Scientist: The target is a death-on-curing family toxin of a type II toxin-antitoxin system, from the Terrabacteria group.

Target sequence: MIYLSKDQILLLHDKLIERYGGSYGVRDDGLLDSAVNAPFQSFDGNDFFPTVTDKAVRLCIGLVRNHPFIDGNKRIGALALLTTLDLNKYHFRISNAELSSVILDLAAGKINDEYLLQWVMDRID

Starting minibinder: MDNEFPKFLIKIAVISSPKARKEFEKYKKEYPGLSDDEIVLIILEKNADKYKKIDEYLESLGN

The predicted pose of the binder on its target:
Amino acid sequence: MIYLSKDQILLLHDKLIERYGGSYGVRDDGLLDSAVNAPFQSFDGNDFFPTVTDKAVRLCIGLVRNHPFIDGNKRIGALALLTTLDLNKYHFRISNAELSSVILDLAAGKINDEYLLQWVMDRID
Amino acid sequence: MDNEFPKFLIKIAVISSPKARKEFEKYKKEYPGLSDDEIVLIILEKNADKYKKIDEYLESLGN
Repeated sequence: MIYLSKDQILLLHDKLIERYGGSYGVRDDGLLDSAVNAPFQSFDGNDFFPTVTDKAVRLCIGLVRNHPFIDGNKRIGALALLTTLDLNKYHFRISNAELSSVILDLAAGKINDEYLLQWVMDRID
Repeated sequence: MDNEFPKFLIKIAVISSPKARKEFEKYKKEYPGLSDDEIVLIILEKNADKYKKIDEYLESLGN
């Protein structure tokens, strides 16, 4: 099981801003910590997000919705999802329009957490 | 487009994934005269469609 660290997310975000534009920087470090740590939360010995897919989706949701960076929160959320799945040998079958649409809907509050999880699970080989 | 972003993604994978590291080491043995950066470019070219799709996804999202 391979997961992105906070430092790797920061490096990836810097590269996203360099490539696609926007302002560098963390807007709220506490919200970034919350997004990065949320996938690993447990209670009474039970993980809230037990599988790689559960964790990758939770990380994406946290980065998009907590808005921890000044810019590029949708991009880093999408990249974190894609990279986590790829590092763990999942093949994700999607079109460009599909991914952009679902991430924009997440950011707009049009879909909930369970919808995104099922959407991702339906598209993994 | 320049190759720096997808090369960076590949470098993250090589550091983080035993499978990606084994593939990288396989190419190093096959092409002992090539630099690490040149090996990463080979991996990028063999996976060009994947990395092109990632770039298109990210471009379309905005800030």

Colleague: Every structure and binding effect here is computed, not measured.

Scientist: I54R replaces an isoleucine in binder helix 3 that only grazes target Leu79 and Leu82. True or false: the variant is predicted to outperform the starting design.

Colleague: False, it is predicted to underperform. Arg54 rests against target Leu82 and forms a salt bridge with Asp86, but the cost of placing a charge beside those leucines may exceed the gain. Ile54 stays.

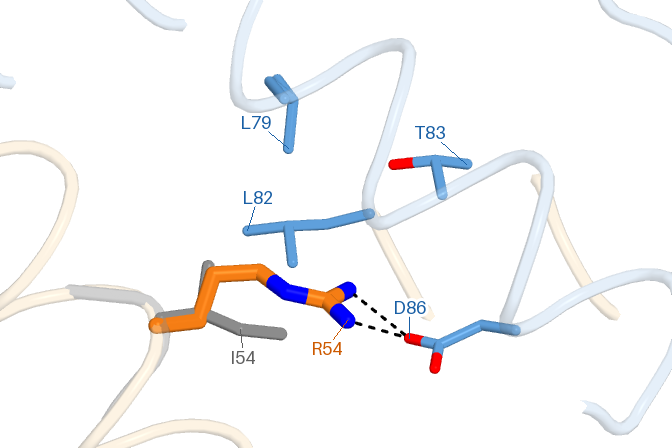
I54R beside target Leu79, Leu82, Thr83 and Asp86, with the old side chain gray, the new one orange and target residues blue. In every panel, a dashed line is a polar contact in that particular model; the text follows the consensus of the predictions, so the two can differ.

Scientist: P18G removes a proline in binder helix 2 that just brushes target Ile2. Does this design outperform the start?

Colleague: No, its predicted binding is weaker. Gly18 makes no lasting contact with the target. Proline restricts the backbone while glycine frees it, so the change may loosen the beginning of this helix.

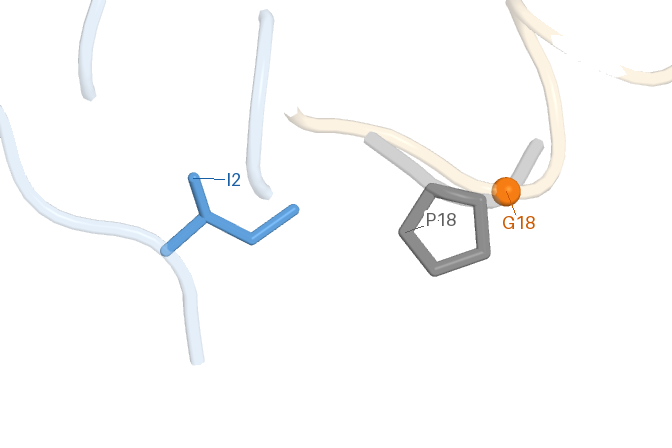
P18G shown with target Ile2.

Scientist: Leu9 in binder helix 1 sits against target Leu79. In what direction, if any, would L9F move binding?

Colleague: Sharply downward, in the prediction. Phe9 keeps that contact and adds target Thr83, while binder Asp55 stops packing against target Tyr20. The ring may be too bulky here, disturbing the fit elsewhere.

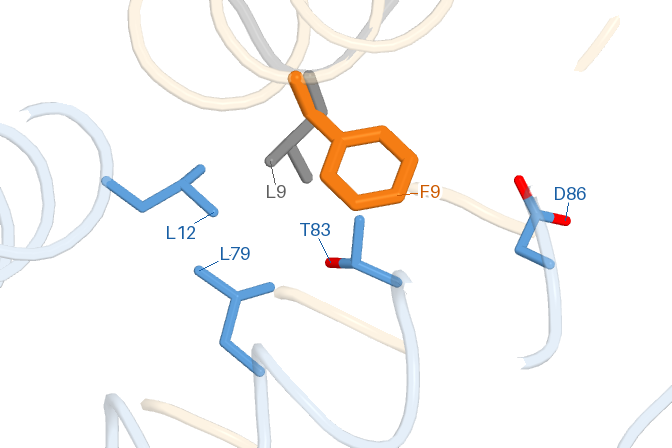
L9F with target Leu12, Leu79, Thr83 and Asp86.

Scientist: Ser16 in binder helix 1 hydrogen-bonds to target Gln8 and touches Leu87. With S16N, does the binder still hold on as well?

Colleague: Yes, and it is predicted to hold even better. Asn16 preserves both interactions and also reaches target Ile2. The longer neutral side chain probably covers more surface while still offering a hydrogen bond. S16N carries forward in the best design so far.

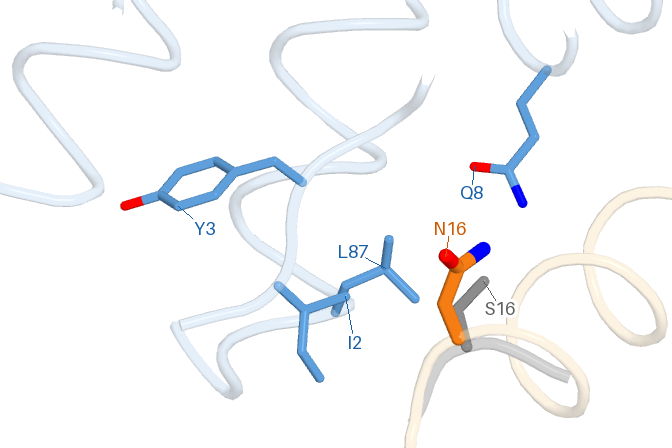
S16N among target Ile2, Tyr3, Gln8 and Leu87.

Scientist: M1L changes the binder's first residue, which lies in a loop and scarcely meets target Arg19. True or false: it would outperform the best design so far.

Colleague: False, the two are predicted to tie. Leu1 has no consistent target contact, which suggests that this end contributes little. Met1 remains.

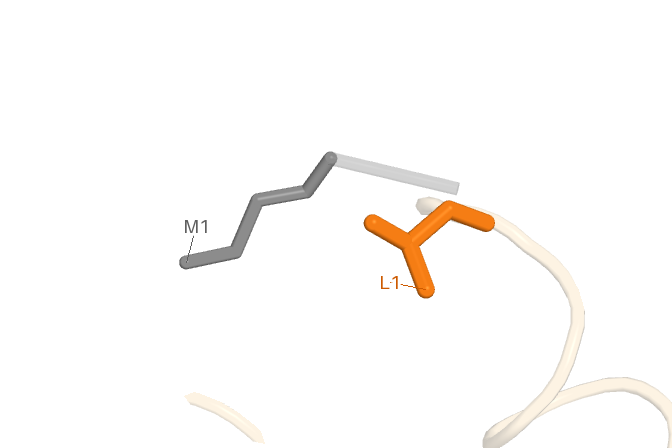
M1L, with the old binder laid onto the new pose and no target residue close enough to draw.

Scientist: Leu58 in binder helix 3 lies against target Tyr20, Arg75 and Leu79, and its backbone hydrogen-bonds to Arg75. Does L58M outperform the best design so far?

Colleague: Yes, predicted binding improves. Met58 retains those interactions and extends to target Leu16. Its long, flexible side chain probably fills this largely hydrophobic site more fully, although contacts also shift elsewhere, including the loss of a hydrogen bond from the backbone of binder Glu59 to target Arg75. L58M joins S16N.

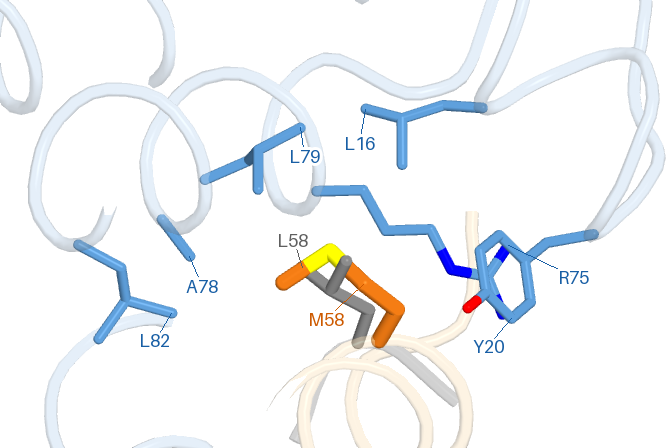
L58M with target Leu16, Tyr20, Arg75 and Leu79.

Scientist: Glu56 in binder helix 3 now has only a glancing contact with target Asn96. Which way, if any, would E56D move binding?

Colleague: Neither way; predicted binding stays about level. Asp56 also just skims target Asn96, so the length of this acidic side chain seems unimportant. Glu56 is retained.

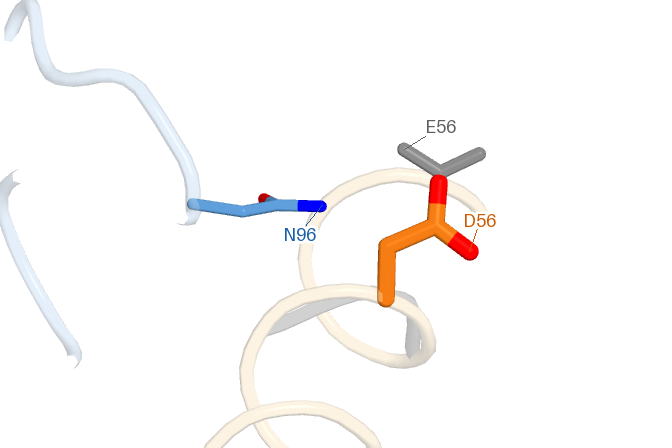
E56D beside target Asn96.

Scientist: Leu61, late in binder helix 3, contacts target Arg75, Ser100 and Ile103. Does the L61Y design hold on as well as the best so far?

Colleague: No, it is expected to hold less well. Tyr61 keeps those partners, adds target Ala78 and hydrogen-bonds to the backbone of Leu99. However, binder Ser60 loses its backbone hydrogen bond to target Ser100. Fitting the ring may displace the helix end, though the contacts don't clearly explain the decline.

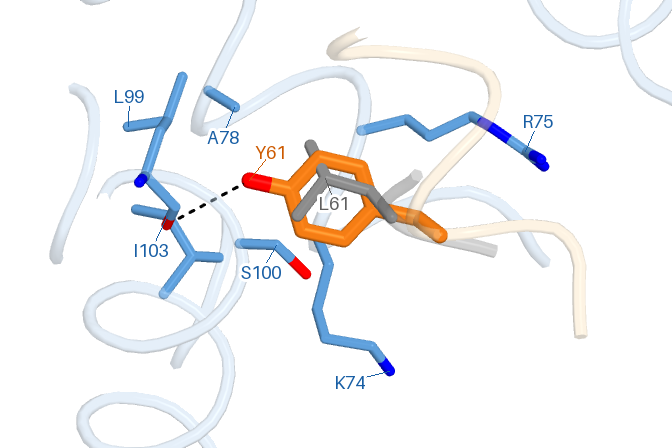
L61Y with target Arg75, Ala78, Leu99, Ser100 and Ile103.

Scientist: M58V replaces the binder methionine that touches target Leu16, Tyr20, Arg75 and Leu79. True or false: it would beat the best design so far.

Colleague: False, its computed binding is far weaker. Val58 keeps the other contacts but falls short of target Leu16. Leucine does too, so reach plausibly matters here. Valine is shorter still, and its branching next to the backbone is less suited to a helix.

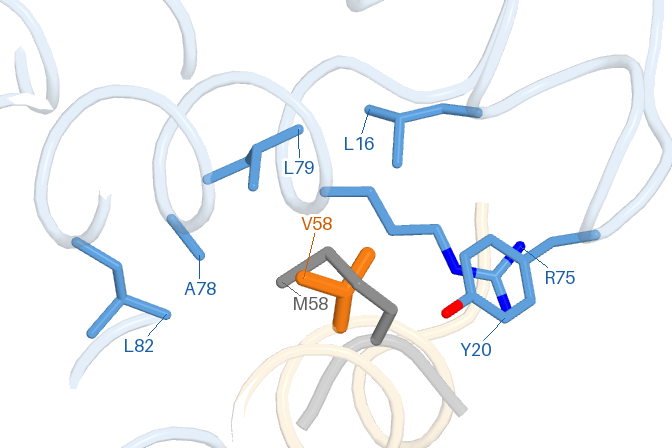
M58V with target Leu16, Tyr20, Arg75 and Leu79.

Scientist: Asp55 in binder helix 3 forms a salt bridge with target Arg19, and both hydrogen-bonds to and leans on Tyr20. Does D55P outperform the best design so far?

Colleague: No, it is predicted to underperform by a wide margin. Pro55 offers only a backbone hydrogen bond to target Tyr20, and binder Phe5 and Leu9 lose their respective contacts with target Tyr20 and Leu79. The missing salt bridge probably hurts, and proline may also distort the helix.

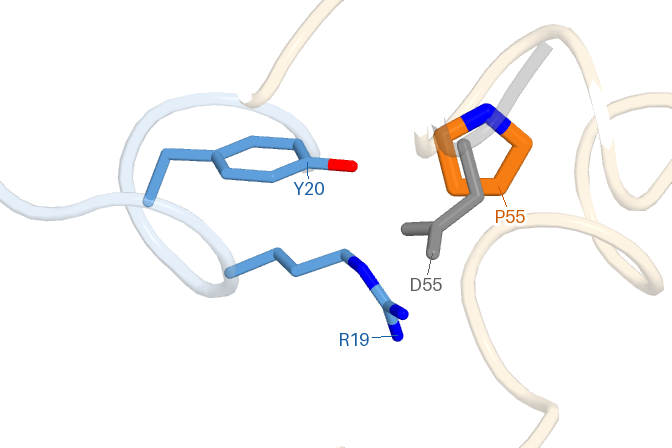
D55P beside target Arg19 and Tyr20.

Scientist: D55Y replaces that same aspartate, the partner of target Arg19 and Tyr20. In what direction, if any, would binding move?

Colleague: Steeply downward, as modelled. Tyr55 touches and hydrogen-bonds to target Arg19, and its backbone bonds to Tyr20, but it cannot form a salt bridge. Proline and tyrosine both lack the negative charge, which suggests that pairing with the arginine matters.

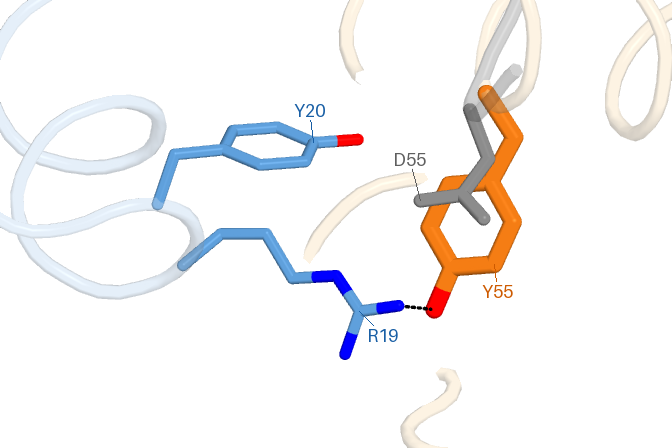
D55Y beside target Arg19 and Tyr20.

Scientist: Binder Asn16 hydrogen-bonds to target Gln8 and touches Ile2 and Leu87. Does the N16D design still hold on as well?

Colleague: No, its predicted hold is much weaker. Asp16 keeps target Gln8 and Ile2 but loses Leu87, which both serine and asparagine contact. Since the size hardly changes, the likely problem is a negative charge beside hydrophobic residues.

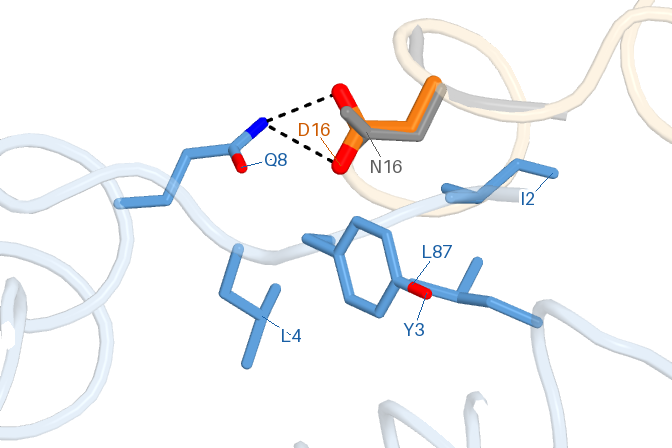
N16D among target Ile2, Leu4, Gln8 and Leu87.

Scientist: Phe5 in binder helix 1 spreads across target Lys15, Leu16, Arg19, Tyr20 and Leu79. True or false: F5I would outperform the best design so far.

Colleague: False, it is expected to bind less well. Ile5 reaches only target Lys15 and Leu16. Contacts shift along the helix too, and binder Asn16 loses its hydrogen bond to target Gln8. The broad ring apparently covers a surface that isoleucine cannot span.

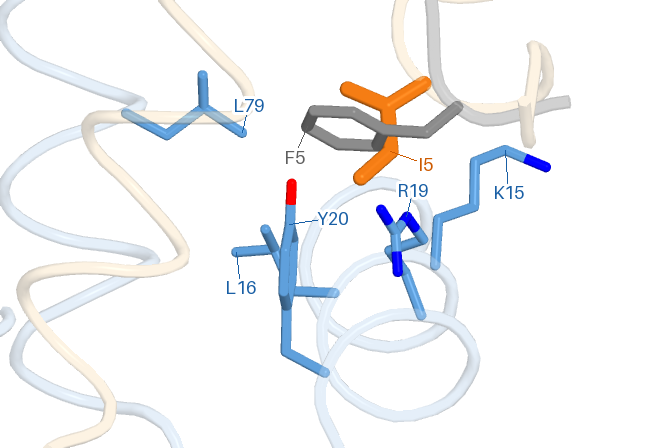
F5I with target Lys15, Leu16, Arg19, Tyr20 and Leu79.

Scientist: Ile12 in binder helix 1 rests on target Gln8. Does I12F outperform the best design so far?

Colleague: Yes, it comes out ahead in predicted binding. Phe12 keeps target Gln8 and adds Leu4, Leu11, Leu12 and Thr83, probably filling a hydrophobic patch that isoleucine leaves open. Nearby, binder Ser17 gains packing and a hydrogen bond with target Leu87, while binder Asn16 lets go of target Ile2. I12F carries forward with S16N and L58M.

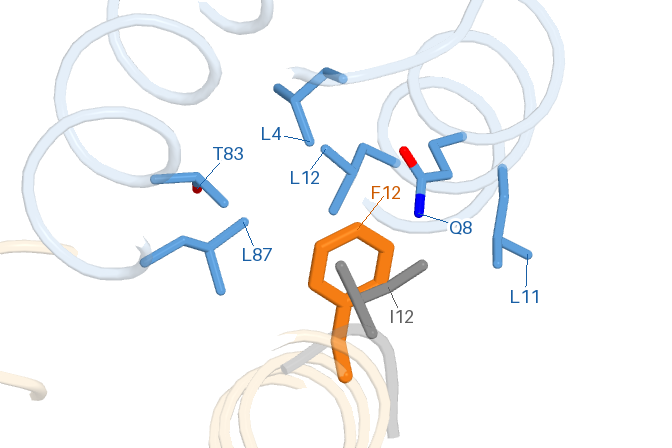
I12F among target Leu4, Gln8, Leu11, Leu12 and Thr83.

Scientist: Tyr57 in binder helix 3 lies against target Ile94 and Leu99 and hydrogen-bonds to the Ile94 backbone. Which way, if any, would Y57N move binding?

Colleague: It stays about where it is, in the prediction. Asn57 leaves target Ile94, touches Leu99 and Ser100, and hydrogen-bonds to both their backbones and to the serine's side chain. These bonds may compensate for the missing ring. Tyr57 stays.

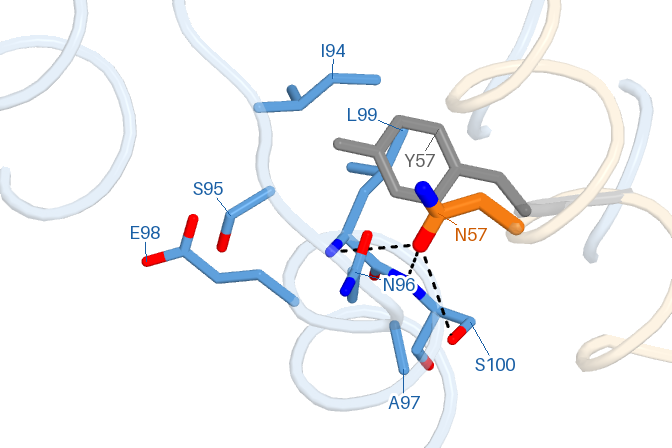
Y57N with target Ile94, Asn96, Leu99 and Ser100.

Scientist: Y57K replaces the same tyrosine against target Ile94 and Leu99. Does this design hold on as well as the best so far?

Colleague: No, it is predicted to hold far less well. Lys57 keeps the tyrosine's contacts and adds target Asn96, so its own contacts don't explain the drop. Partly burying a charge may be costly where neutral tyrosine and asparagine both fit. Binder Phe5 and Leu9 also lose their respective contacts with target Tyr20 and Leu79.

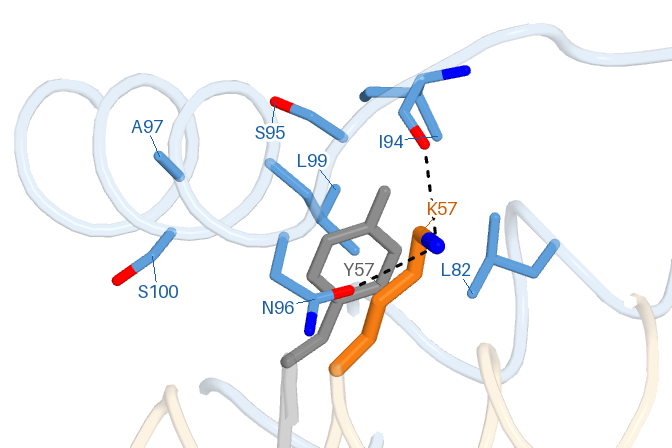
Y57K with target Leu82, Ile94, Asn96 and Leu99.

Scientist: Glu59 in binder helix 3 forms a salt bridge with target Arg19 and touches Tyr20. True or false: E59R would outperform the best design so far.

Colleague: False, they roughly tie in predicted binding. Arg59 still touches target Tyr20, but puts a positive charge near Arg19. The contacts don't explain why the reversal is tolerated, though surrounding water might soften both attraction and repulsion. Glu59 remains.

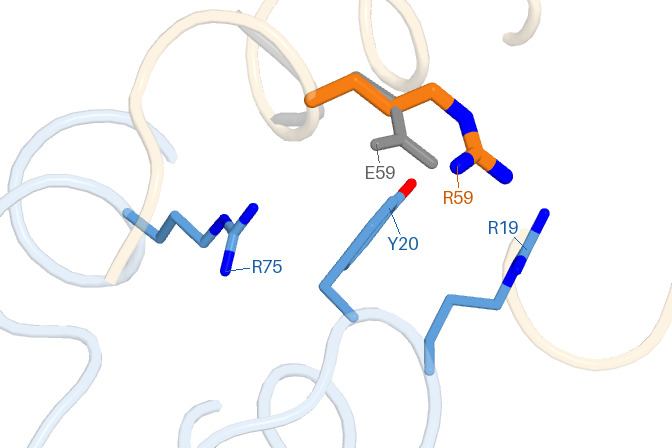
E59R beside target Arg19, Tyr20 and Arg75.

Scientist: Which design is best overall?

Colleague: The one combining I12F, S16N and L58M. It is predicted to bind far better than the start, and its interface is modelled with confidence.

Final sequence: MDNEFPKFLIKFAVINSPKARKEFEKYKKEYPGLSDDEIVLIILEKNADKYKKIDEYMESLGN

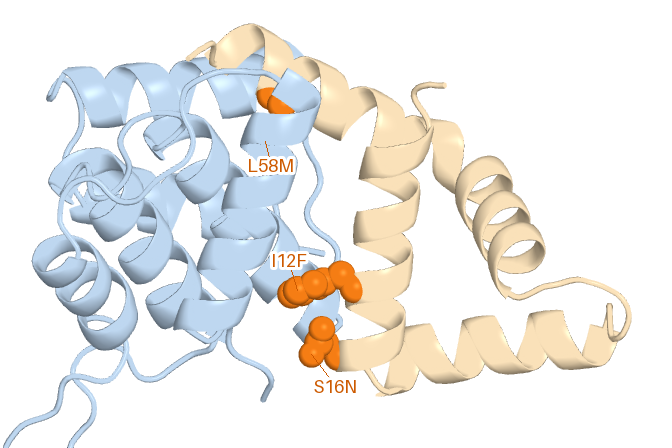
The whole final complex, with the target pale blue, the binder pale orange and the side chains changed by I12F, S16N and L58M as orange spheres.

Scientist: What does this target want from a binder?

Colleague: The predictions favor hydrophobic side chains sized to each site along binder helices 1 and 3. Phenylalanine suits position 5, over target Leu16 and its neighbors, and position 12, over target Leu4, Leu11 and Leu12. Binder Phe8 packs alongside them, though no change tests it. Position 58 favors methionine's reach, while 9 and 61 prefer leucine to the aromatic replacements tried.

Among the binder's polar residues, the predictions favor aspartate at 55, paired with target Arg19, and neutral asparagine at 16, bonded to target Gln8. Position 57 accepts either tyrosine or asparagine, both neutral and able to bond to the target's backbone. Positions 1, 56 and 59 tolerate the changes tried.

The predictions argue against new charges beside hydrophobic target surface, as with binder Asp16, Arg54 and Lys57. They also disfavor smaller branched side chains at 5 and 58, giving up the acid at 55, and glycine in place of Pro18.